Student: The target is a polymerase nucleotidyl transferase domain-containing protein from a Candidatus Acetothermia bacterium, and the binder is a nanobody.

Target, possibly a single domain: MKLLPEEKDWLDSFIGGIRRSFPGALERVMVFGSKARDDANHDSDLDVLVVLRGNEELKSRIRLLGYDLALGKDVVPSIVVYTVQEIEQRREHRSAFVEAVEREGVVVS

Starting nanobody: QVQLVESGGGSVQAGGSLRLSCAASGRTISTYAMAWFRQAPGKERENVAVIRSNGGVTYYAESVKGRFTISRDNAKNTVYLQMNSLKPEDTAVYYCAANIFNLRGLTSEANYSYWGQGTQVTVSS

A model of the two together, with the target as the first chain:
């Protein structure tokens, strides 16, 4: 997986921002979709999955943080936020999304 | 939070067997892929075996194939490593590790979020 320089910078800022603003909340961050598959073009979204240990109330604040950091930059993040419990439930129901992340996703935090 | 505690290590003569256990607490491991790693003196930590959340084994190191077996009992929240036909080169500290995702073939320790403190295995000639 190769990210454009502004995508890498955004991703580092986003992960750092989550850790600073919500210490202890972050379980894992994954890149998925076309960037993870190496079939993206320049205009492709950067698809990011954030997994939280259990603080479901933080989802909107985390998405807002990520979109706010992208303003005026050459990066188009698409941010999905789930808890560990939601990953478990979706796996039990054989979610195509979870299966794709497990097949093609790249750990970035 | 997941806490992992390894047990079952000890000293054994070459050719012998040991069974390591990794007891998890804080959260059920049924959602987690689990792995055993080992670190011999003066060497980097290496992945020994990986098992998916549903019990499917996805990896064994070449040096342990046919001799070691990883398994899990989600009801007991425990992962095992059965080690048979032990050799002196198997001497190491063995670590249990967990990751929320069932990643294919990845052996890097950076992919695992939770780690035990390790249990010593010593195999003498």
């Amino acid at each position: 997986m190769k990210l454009l320089p502004e995508e890498k910078d955004w991703l580092d800022s986003f992960i750092g921002g989550i850790r600073r603003s919500f210490p202890g909340a972050l379980e894992r961050v994954m890149v998925f979709g076309s960037k993870a598959r190496d079939d993206a073009n320049h205009d492709s979204d950067l698809d990011v999955l954030v997994v939280l240990r259990g603080n479901e109330e933080l989802k909107s604040r985390i998405r807002l943080l990520g979109y706010d950091l992208a303003l005026g930059k050459d990066v188009v993040p698409s941010i999905v936020v789930y808890t560990v419990q939601e990953i478990e439930q979706r796996r039990e129901h054989r979610s195509a999304f979870v299966e794709a992340v497990e097949r093609e996703g790249v750990v970035v935090s | 939070q997941v806490q992992l505690v390894e047990s079952g290590g000890g000293s054994v003569q070459a050719g012998g067997s040991l069974r390591l256990s990794c007891a998890a607490s804080g959260r059920t491991i049924s959602t987690y892929a689990m792995a055993w790693f080992r670190q011999a003196p003066g060497k980097e930590r290496e992945n020994v075996a990986v098992i998916r959340s549903n019990g499917g084994v996805t990896y064994y190191a070449e040096s342990v194939k046919g001799r070691f077996t990883i398994s899990r009992d989600n009801a007991k929240n425990t992962v095992y490593l059965q080690m048979n036909s032990l050799k002196p080169e198997d001497t190491a500290v063995y670590y249990c590790a967990a990751n929320i995702f069932n990643l294919r073939g990845l052996t890097s320790e950076a992919n695992y979020s939770y780690w035990g403190q390790g249990t010593q295995v010593t195999v003498s000639s």

How does the nanobody sit on the target?

Tutor: All structures and binding effects here are computed estimates, untested by experiment. Numbering runs sequentially along each chain, without an antibody scheme.

CDR3 supplies the core. Its F101 lies among target R28, M30, L49, V51, I87, V101 and E102, with I100 alongside. Binder N99, S113 and the backbone of N111 hydrogen-bond to target R28, and Y114 to target E27 and R53. In CDR1, R27 reaches target R53 and V84, while S30 and T31 meet the target helix carrying E88.

Student: Might the Y32M, Y112R variant be expected to bind the target more poorly?

Tutor: Yes, poorer binding is expected. Binder Y32 only grazes target E27 and V84, and Y112 grazes target R28, yet the variant has no reliable pose. The rings may support the binder's loops, or the new arginine may repel R28, but the effects cannot be separated. The starting design remains the template, meaning the best design so far, on which each variant is built.

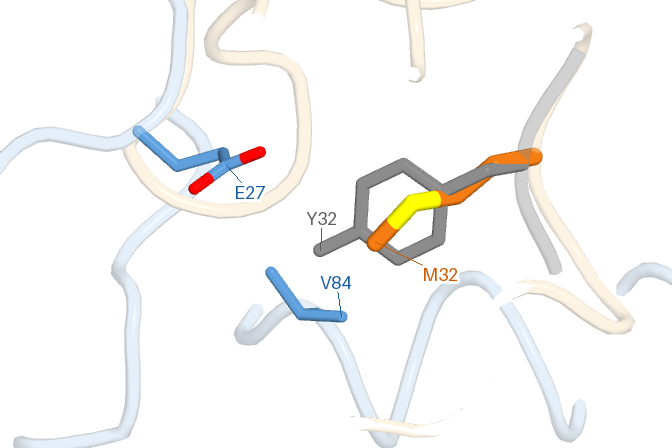
Y32M is laid onto the template's pose near target E27 and V84, with the old side chain gray, the new one orange and target residues blue. In every panel, a dashed line is a polar contact in that particular model; the discussion ignores those that don't recur across predictions.

Student: Is R27I predicted to be tolerated without loss of affinity?

Tutor: Yes, and predicted affinity even improves greatly. The CDR1 arginine hydrogen-bonds to the backbone of target R53 and rests on V84. Isoleucine merely brushes R53, but the backbone of binder G26 now bonds to that residue, while F101 loses contact with target L49. Removing a positive charge beside a target arginine may let the loop settle more comfortably. This variant becomes the template.

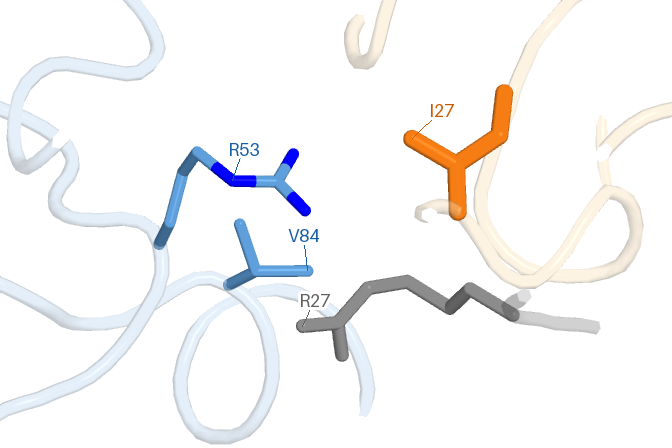
R27I is shown with target R53 and V84.

Student: Predict the consequence of A110E for target engagement.

Tutor: Probably no change in engagement. Neither alanine nor glutamate makes a lasting target contact from this CDR3 position, so the added charge apparently has little to act on. The template keeps alanine.

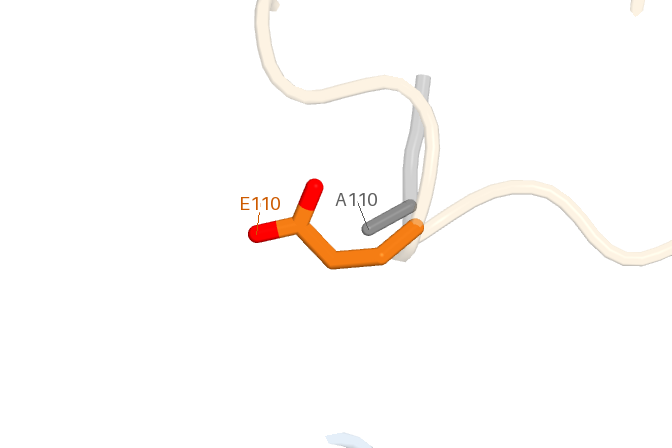
A110E is shown with no target residue near enough to draw.

Student: Might the T31S, L103A variant be expected to bind more poorly?

Tutor: Yes, much poorer binding is expected. In the template, T31 hydrogen-bonds to target E88 and packs against it, with its backbone bonded to target R91. L103 in CDR3 leans on target E102. Both substitutions remove nonpolar surface, and no dependable pose emerges, though this pair alone cannot show which matters more. Neither is kept.

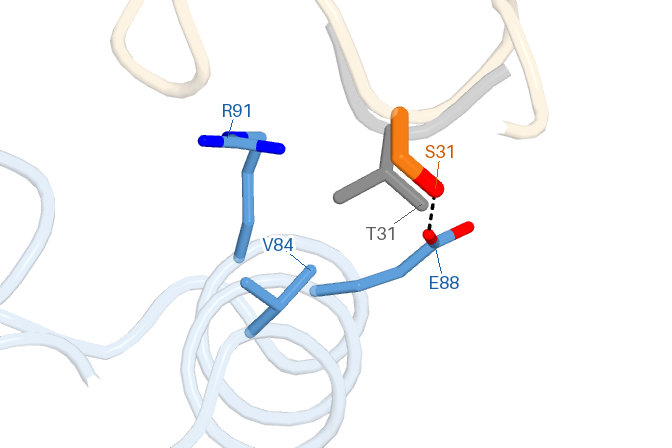
T31S is shown with target V84, E88 and R91.

Student: Is S113K tolerated without loss of predicted affinity?

Tutor: No, on this template a large loss is predicted. The small CDR3 serine hydrogen-bonds to target R28, whereas the lysine variant cannot be placed with confidence. A long, positive side chain may be hard to accommodate near that arginine in the present loop. The template is unchanged.

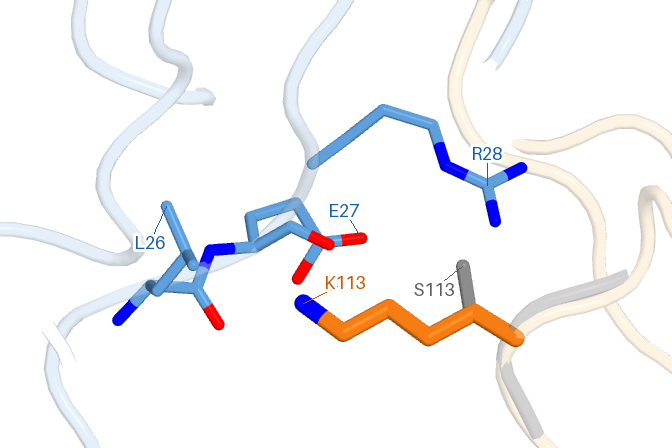
S113K is laid onto the template's pose beside target L26, E27 and R28.

Student: Predict the consequence of T31S alone for target engagement.

Tutor: Probably much weaker engagement. The model no longer settles on a binding position, so T31S is damaging even without L103A. Serine retains a hydroxyl but lacks threonine's methyl group, which plausibly supplies packing against target E88 and orients the hydroxyl for its hydrogen bond. T31 stays.

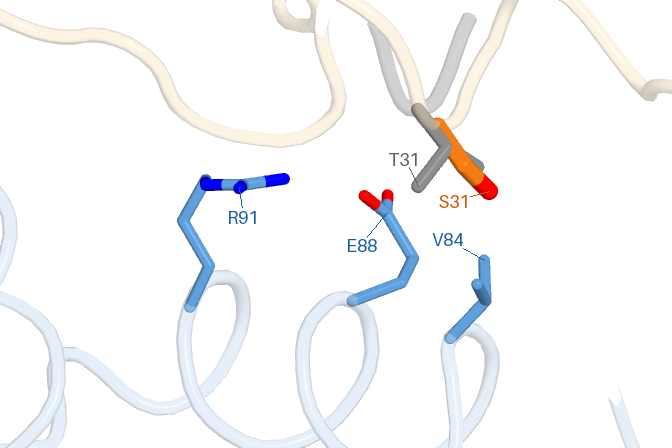
The lone T31S substitution appears beside target V84, E88 and R91.

Student: Might the I100D variant be expected to bind more poorly?

Tutor: Yes, far poorer binding is expected. Binder I100 packs against target R28, V84 and I87, and its backbone bonds to R91. With aspartate, the pose is uncertain. Despite the nearby arginines, burying a carboxylate against valine and isoleucine probably costs too much in lost hydration. The substitution is dropped.

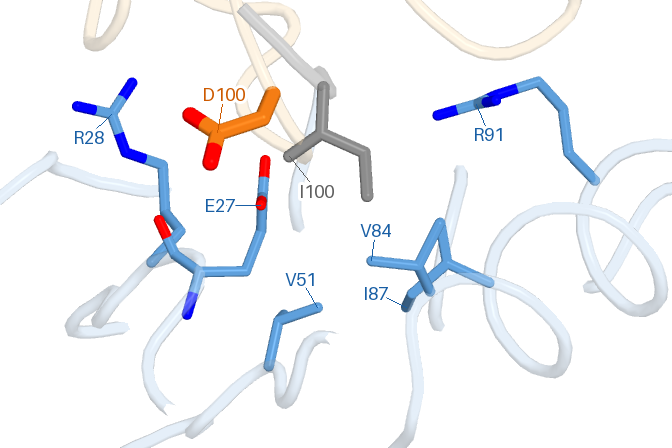
I100D is laid onto the template's pose among target E27, R28, V51, V84, I87 and R91.

Student: Are I100L and A110E together predicted to be tolerated without loss of affinity?

Tutor: Yes, and computed affinity even improves. Leucine keeps the contacts with target V84, I87 and R91, but trades packing on R28 for V51. Its branch lies farther from the backbone, which may suit this hydrophobic patch better. Binder E110 still has no stable target contact and is neutral alone, so leucine probably accounts for the gain. Both enter the template.

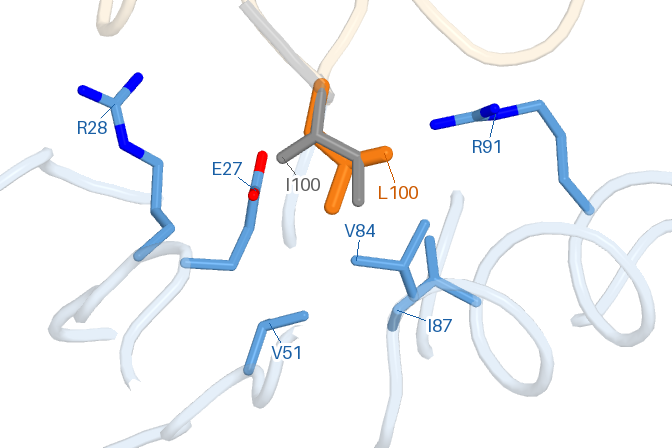
I100L is shown among target E27, R28, V51, V84, I87 and R91.

Student: Predict the consequence of Y114R for target engagement.

Tutor: Probably far weaker engagement. The CDR3 tyrosine hydrogen-bonds to target E27 and R53. Arginine forms a salt bridge with E27, but also presses its positive charge close to R53. The surroundings rearrange: binder Y32 loses its hydrogen bond and packing with target E27, S113 switches from target R28 to E27, and the E110 backbone bonds to R28. Repulsion and the disturbed network seem to outweigh the salt bridge, and Y114 stays.

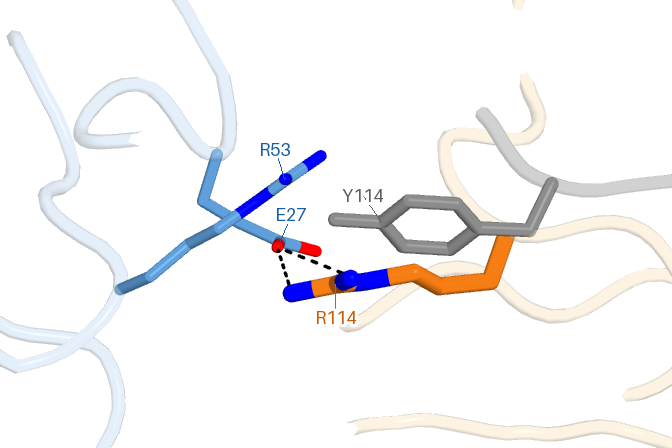
Y114R is shown with target E27 and R53.

Student: Might the F101L variant be expected to bind more poorly?

Tutor: Yes, much poorer binding is expected. Binder F101 occupies a pocket formed by target M30, V51, I87 and V101, together with R28 and E102. The leucine variant finds no convincing pose. Although hydrophobic, leucine is smaller and lacks the flat ring, so it probably leaves the pocket underfilled. The template retains phenylalanine.

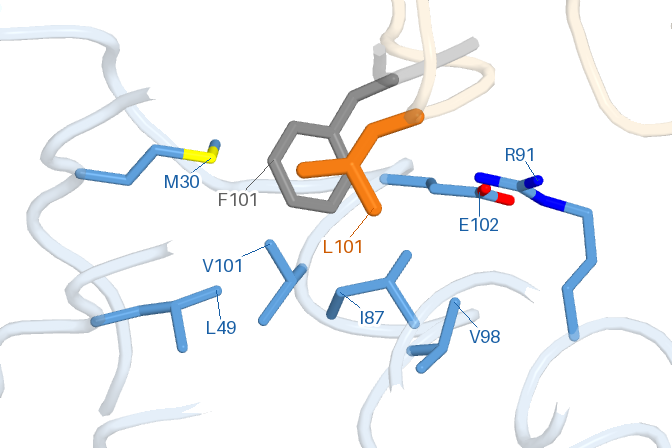
F101L is shown among target M30, L49, I87, R91, V98, V101 and E102.

Student: Is Y112L tolerated without loss of predicted affinity?

Tutor: No, predicted affinity falls sharply. Tyrosine and leucine both just skim target R28, so the contacts do not explain the result. The tyrosine might help shape CDR3, but that is conjecture. Y112 is retained.

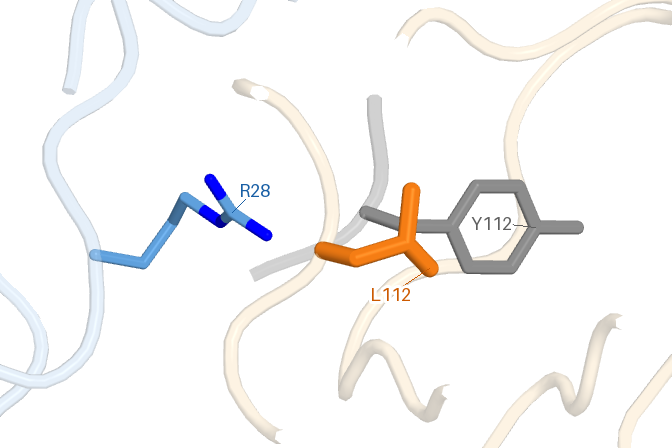
Y112L is shown beside target R28.

Student: Predict the consequence of F101W for target engagement.

Tutor: Probably much weaker engagement. Phenylalanine's fit against target M30, V51 and their neighbors gives way to an uncertain placement. Tryptophan is aromatic but presumably too bulky. Taken with leucine, this suggests a pocket selective for size and shape, and F101 stays.

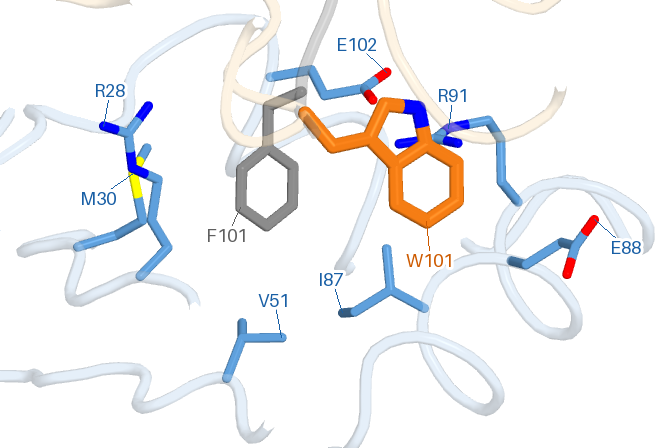
F101W is laid onto the template's pose among target R28, M30, V51, I87, E88, R91 and E102.

Student: Might the N102W, N111D variant be expected to bind more poorly?

Tutor: Yes, far poorer binding is expected. Both CDR3 asparagines hydrogen-bond through their backbones, N102 to target E102 and N111 to target R28. The variant has no trustworthy pose. Added bulk or charge could displace the loop that presents those backbones, but neither substitution can be singled out. Both are discarded.

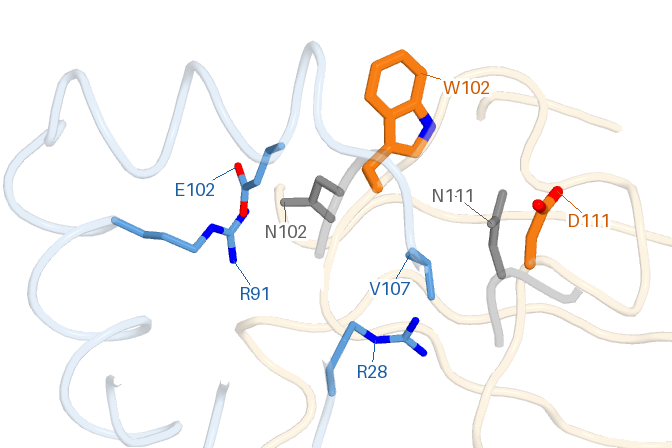
N102W and N111D are shown with target R28, R91, E102 and V107.

Student: On the current template, is S113K predicted to be tolerated without loss of affinity?

Tutor: Yes, and here the modeled affinity even improves. Serine's hydrogen bond to target R28 is gone, and lysine instead lies against target E27 and bonds to its backbone. This template differs from the one in the earlier S113K variant only by I100L and A110E. Perhaps leucine adjusts the loop's seating, or glutamate offsets lysine's charge. Evidently a substitution's effect can depend on its neighbors. K113 joins the template.

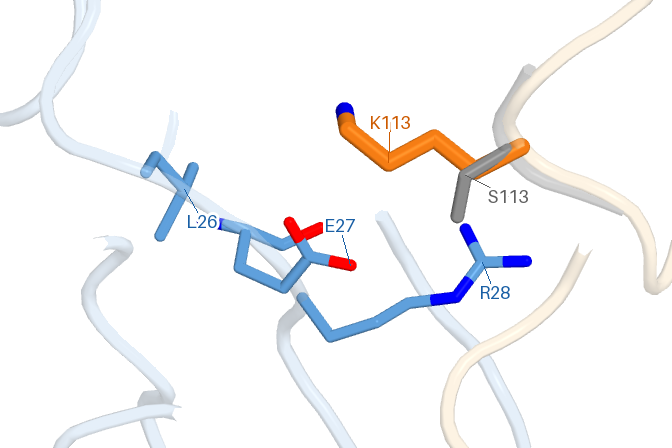
S113K is shown with target L26, E27 and R28.

Student: Predict the consequence of N54D with Y114R for target engagement.

Tutor: Probably far weaker engagement. In the template, N54 in CDR2 lightly touches target R91, while Y114 links target E27 and R53. The variant cannot be positioned reliably. Y114R is the likelier cause, given its earlier result alone, but the effect of N54D is unresolved. Neither is carried forward.

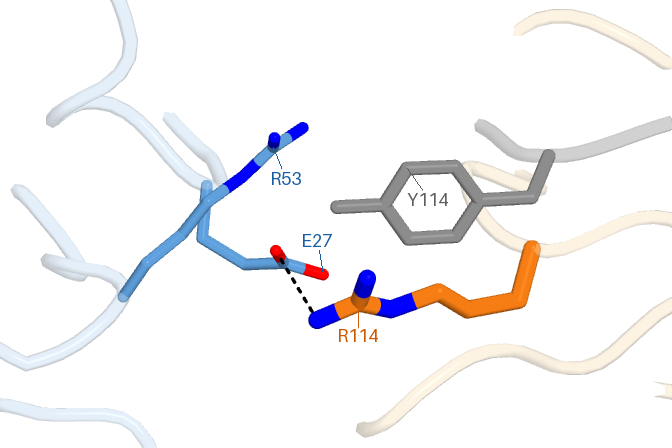
Y114R appears beside target E27 and R53.

Student: Might the I27Q, L100V variant be expected to bind more poorly?

Tutor: Yes, much poorer binding is expected. Binder I27 hardly contacts target R53, whereas L100 nestles against target V51, V84 and I87. No clear pose survives their replacement. The shorter valine may fail to reach across that patch, though glutamine could also contribute. The template stands.

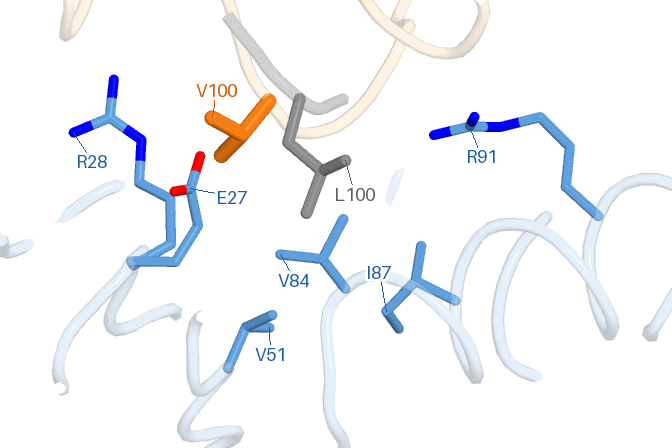
L100V is laid onto the template's pose among target E27, R28, V51, V84, I87 and R91.

Student: Are G105N and N111I tolerated without loss of predicted affinity?

Tutor: Yes, and affinity is even expected to improve. CDR3 position 105 has no persistent target contact before or after, and I111 preserves the backbone bond to target R28. Binder N102 loses packing on target E102, and K113 loses its bond to the target E27 backbone. These contacts do not explain the gain, and neither substitution can take sole credit. Both are kept.

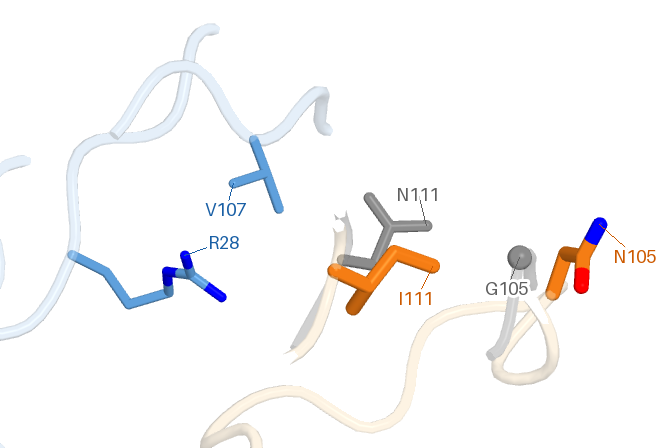
N111I and G105N are shown with target R28 and V107.

Student: Which design is best overall?

Tutor: The one carrying R27I, I100L, G105N, A110E, N111I and S113K. It is predicted to bind far better than the start, with a confidently modeled interface.

Final nanobody: QVQLVESGGGSVQAGGSLRLSCAASGITISTYAMAWFRQAPGKERENVAVIRSNGGVTYYAESVKGRFTISRDNAKNTVYLQMNSLKPEDTAVYYCAANLFNLRNLTSEEIYKYWGQGTQVTVSS

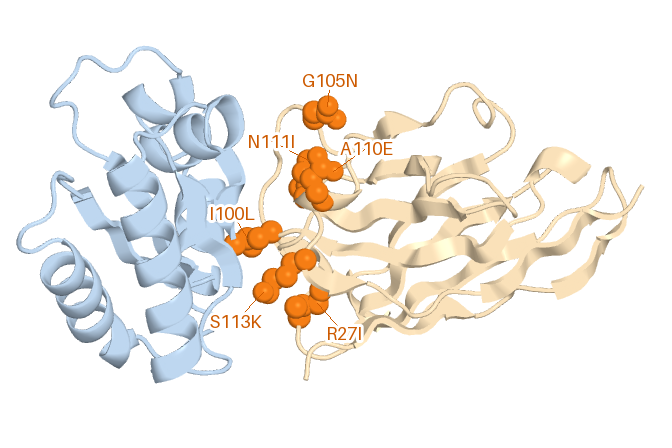
The final complex shows the target in pale blue and the binder in pale orange, with side chains that differ from the start as orange spheres.

Student: What does this target want from a binder?

Tutor: The predictions favor a closely fitted hydrophobic core in CDR3: phenylalanine at 101 in the pocket around target M30, V51 and I87, and leucine at 100 beside it. Around that core, they favor threonine at 31 against target E88 and R91, and tyrosine at 114 between target E27 and R53. Binder Y32 also bonds to target E27, while N99 and the backbone at 111 hold target R28. Isoleucine is preferred to arginine at binder position 27, and lysine at 113 helps only in the background containing L100 and E110.

They argue against resizing binder F101, putting aspartate at 100, trimming T31 to serine, or bringing positive charge close to target R53. They also favor keeping binder Y112, however little it touches the target.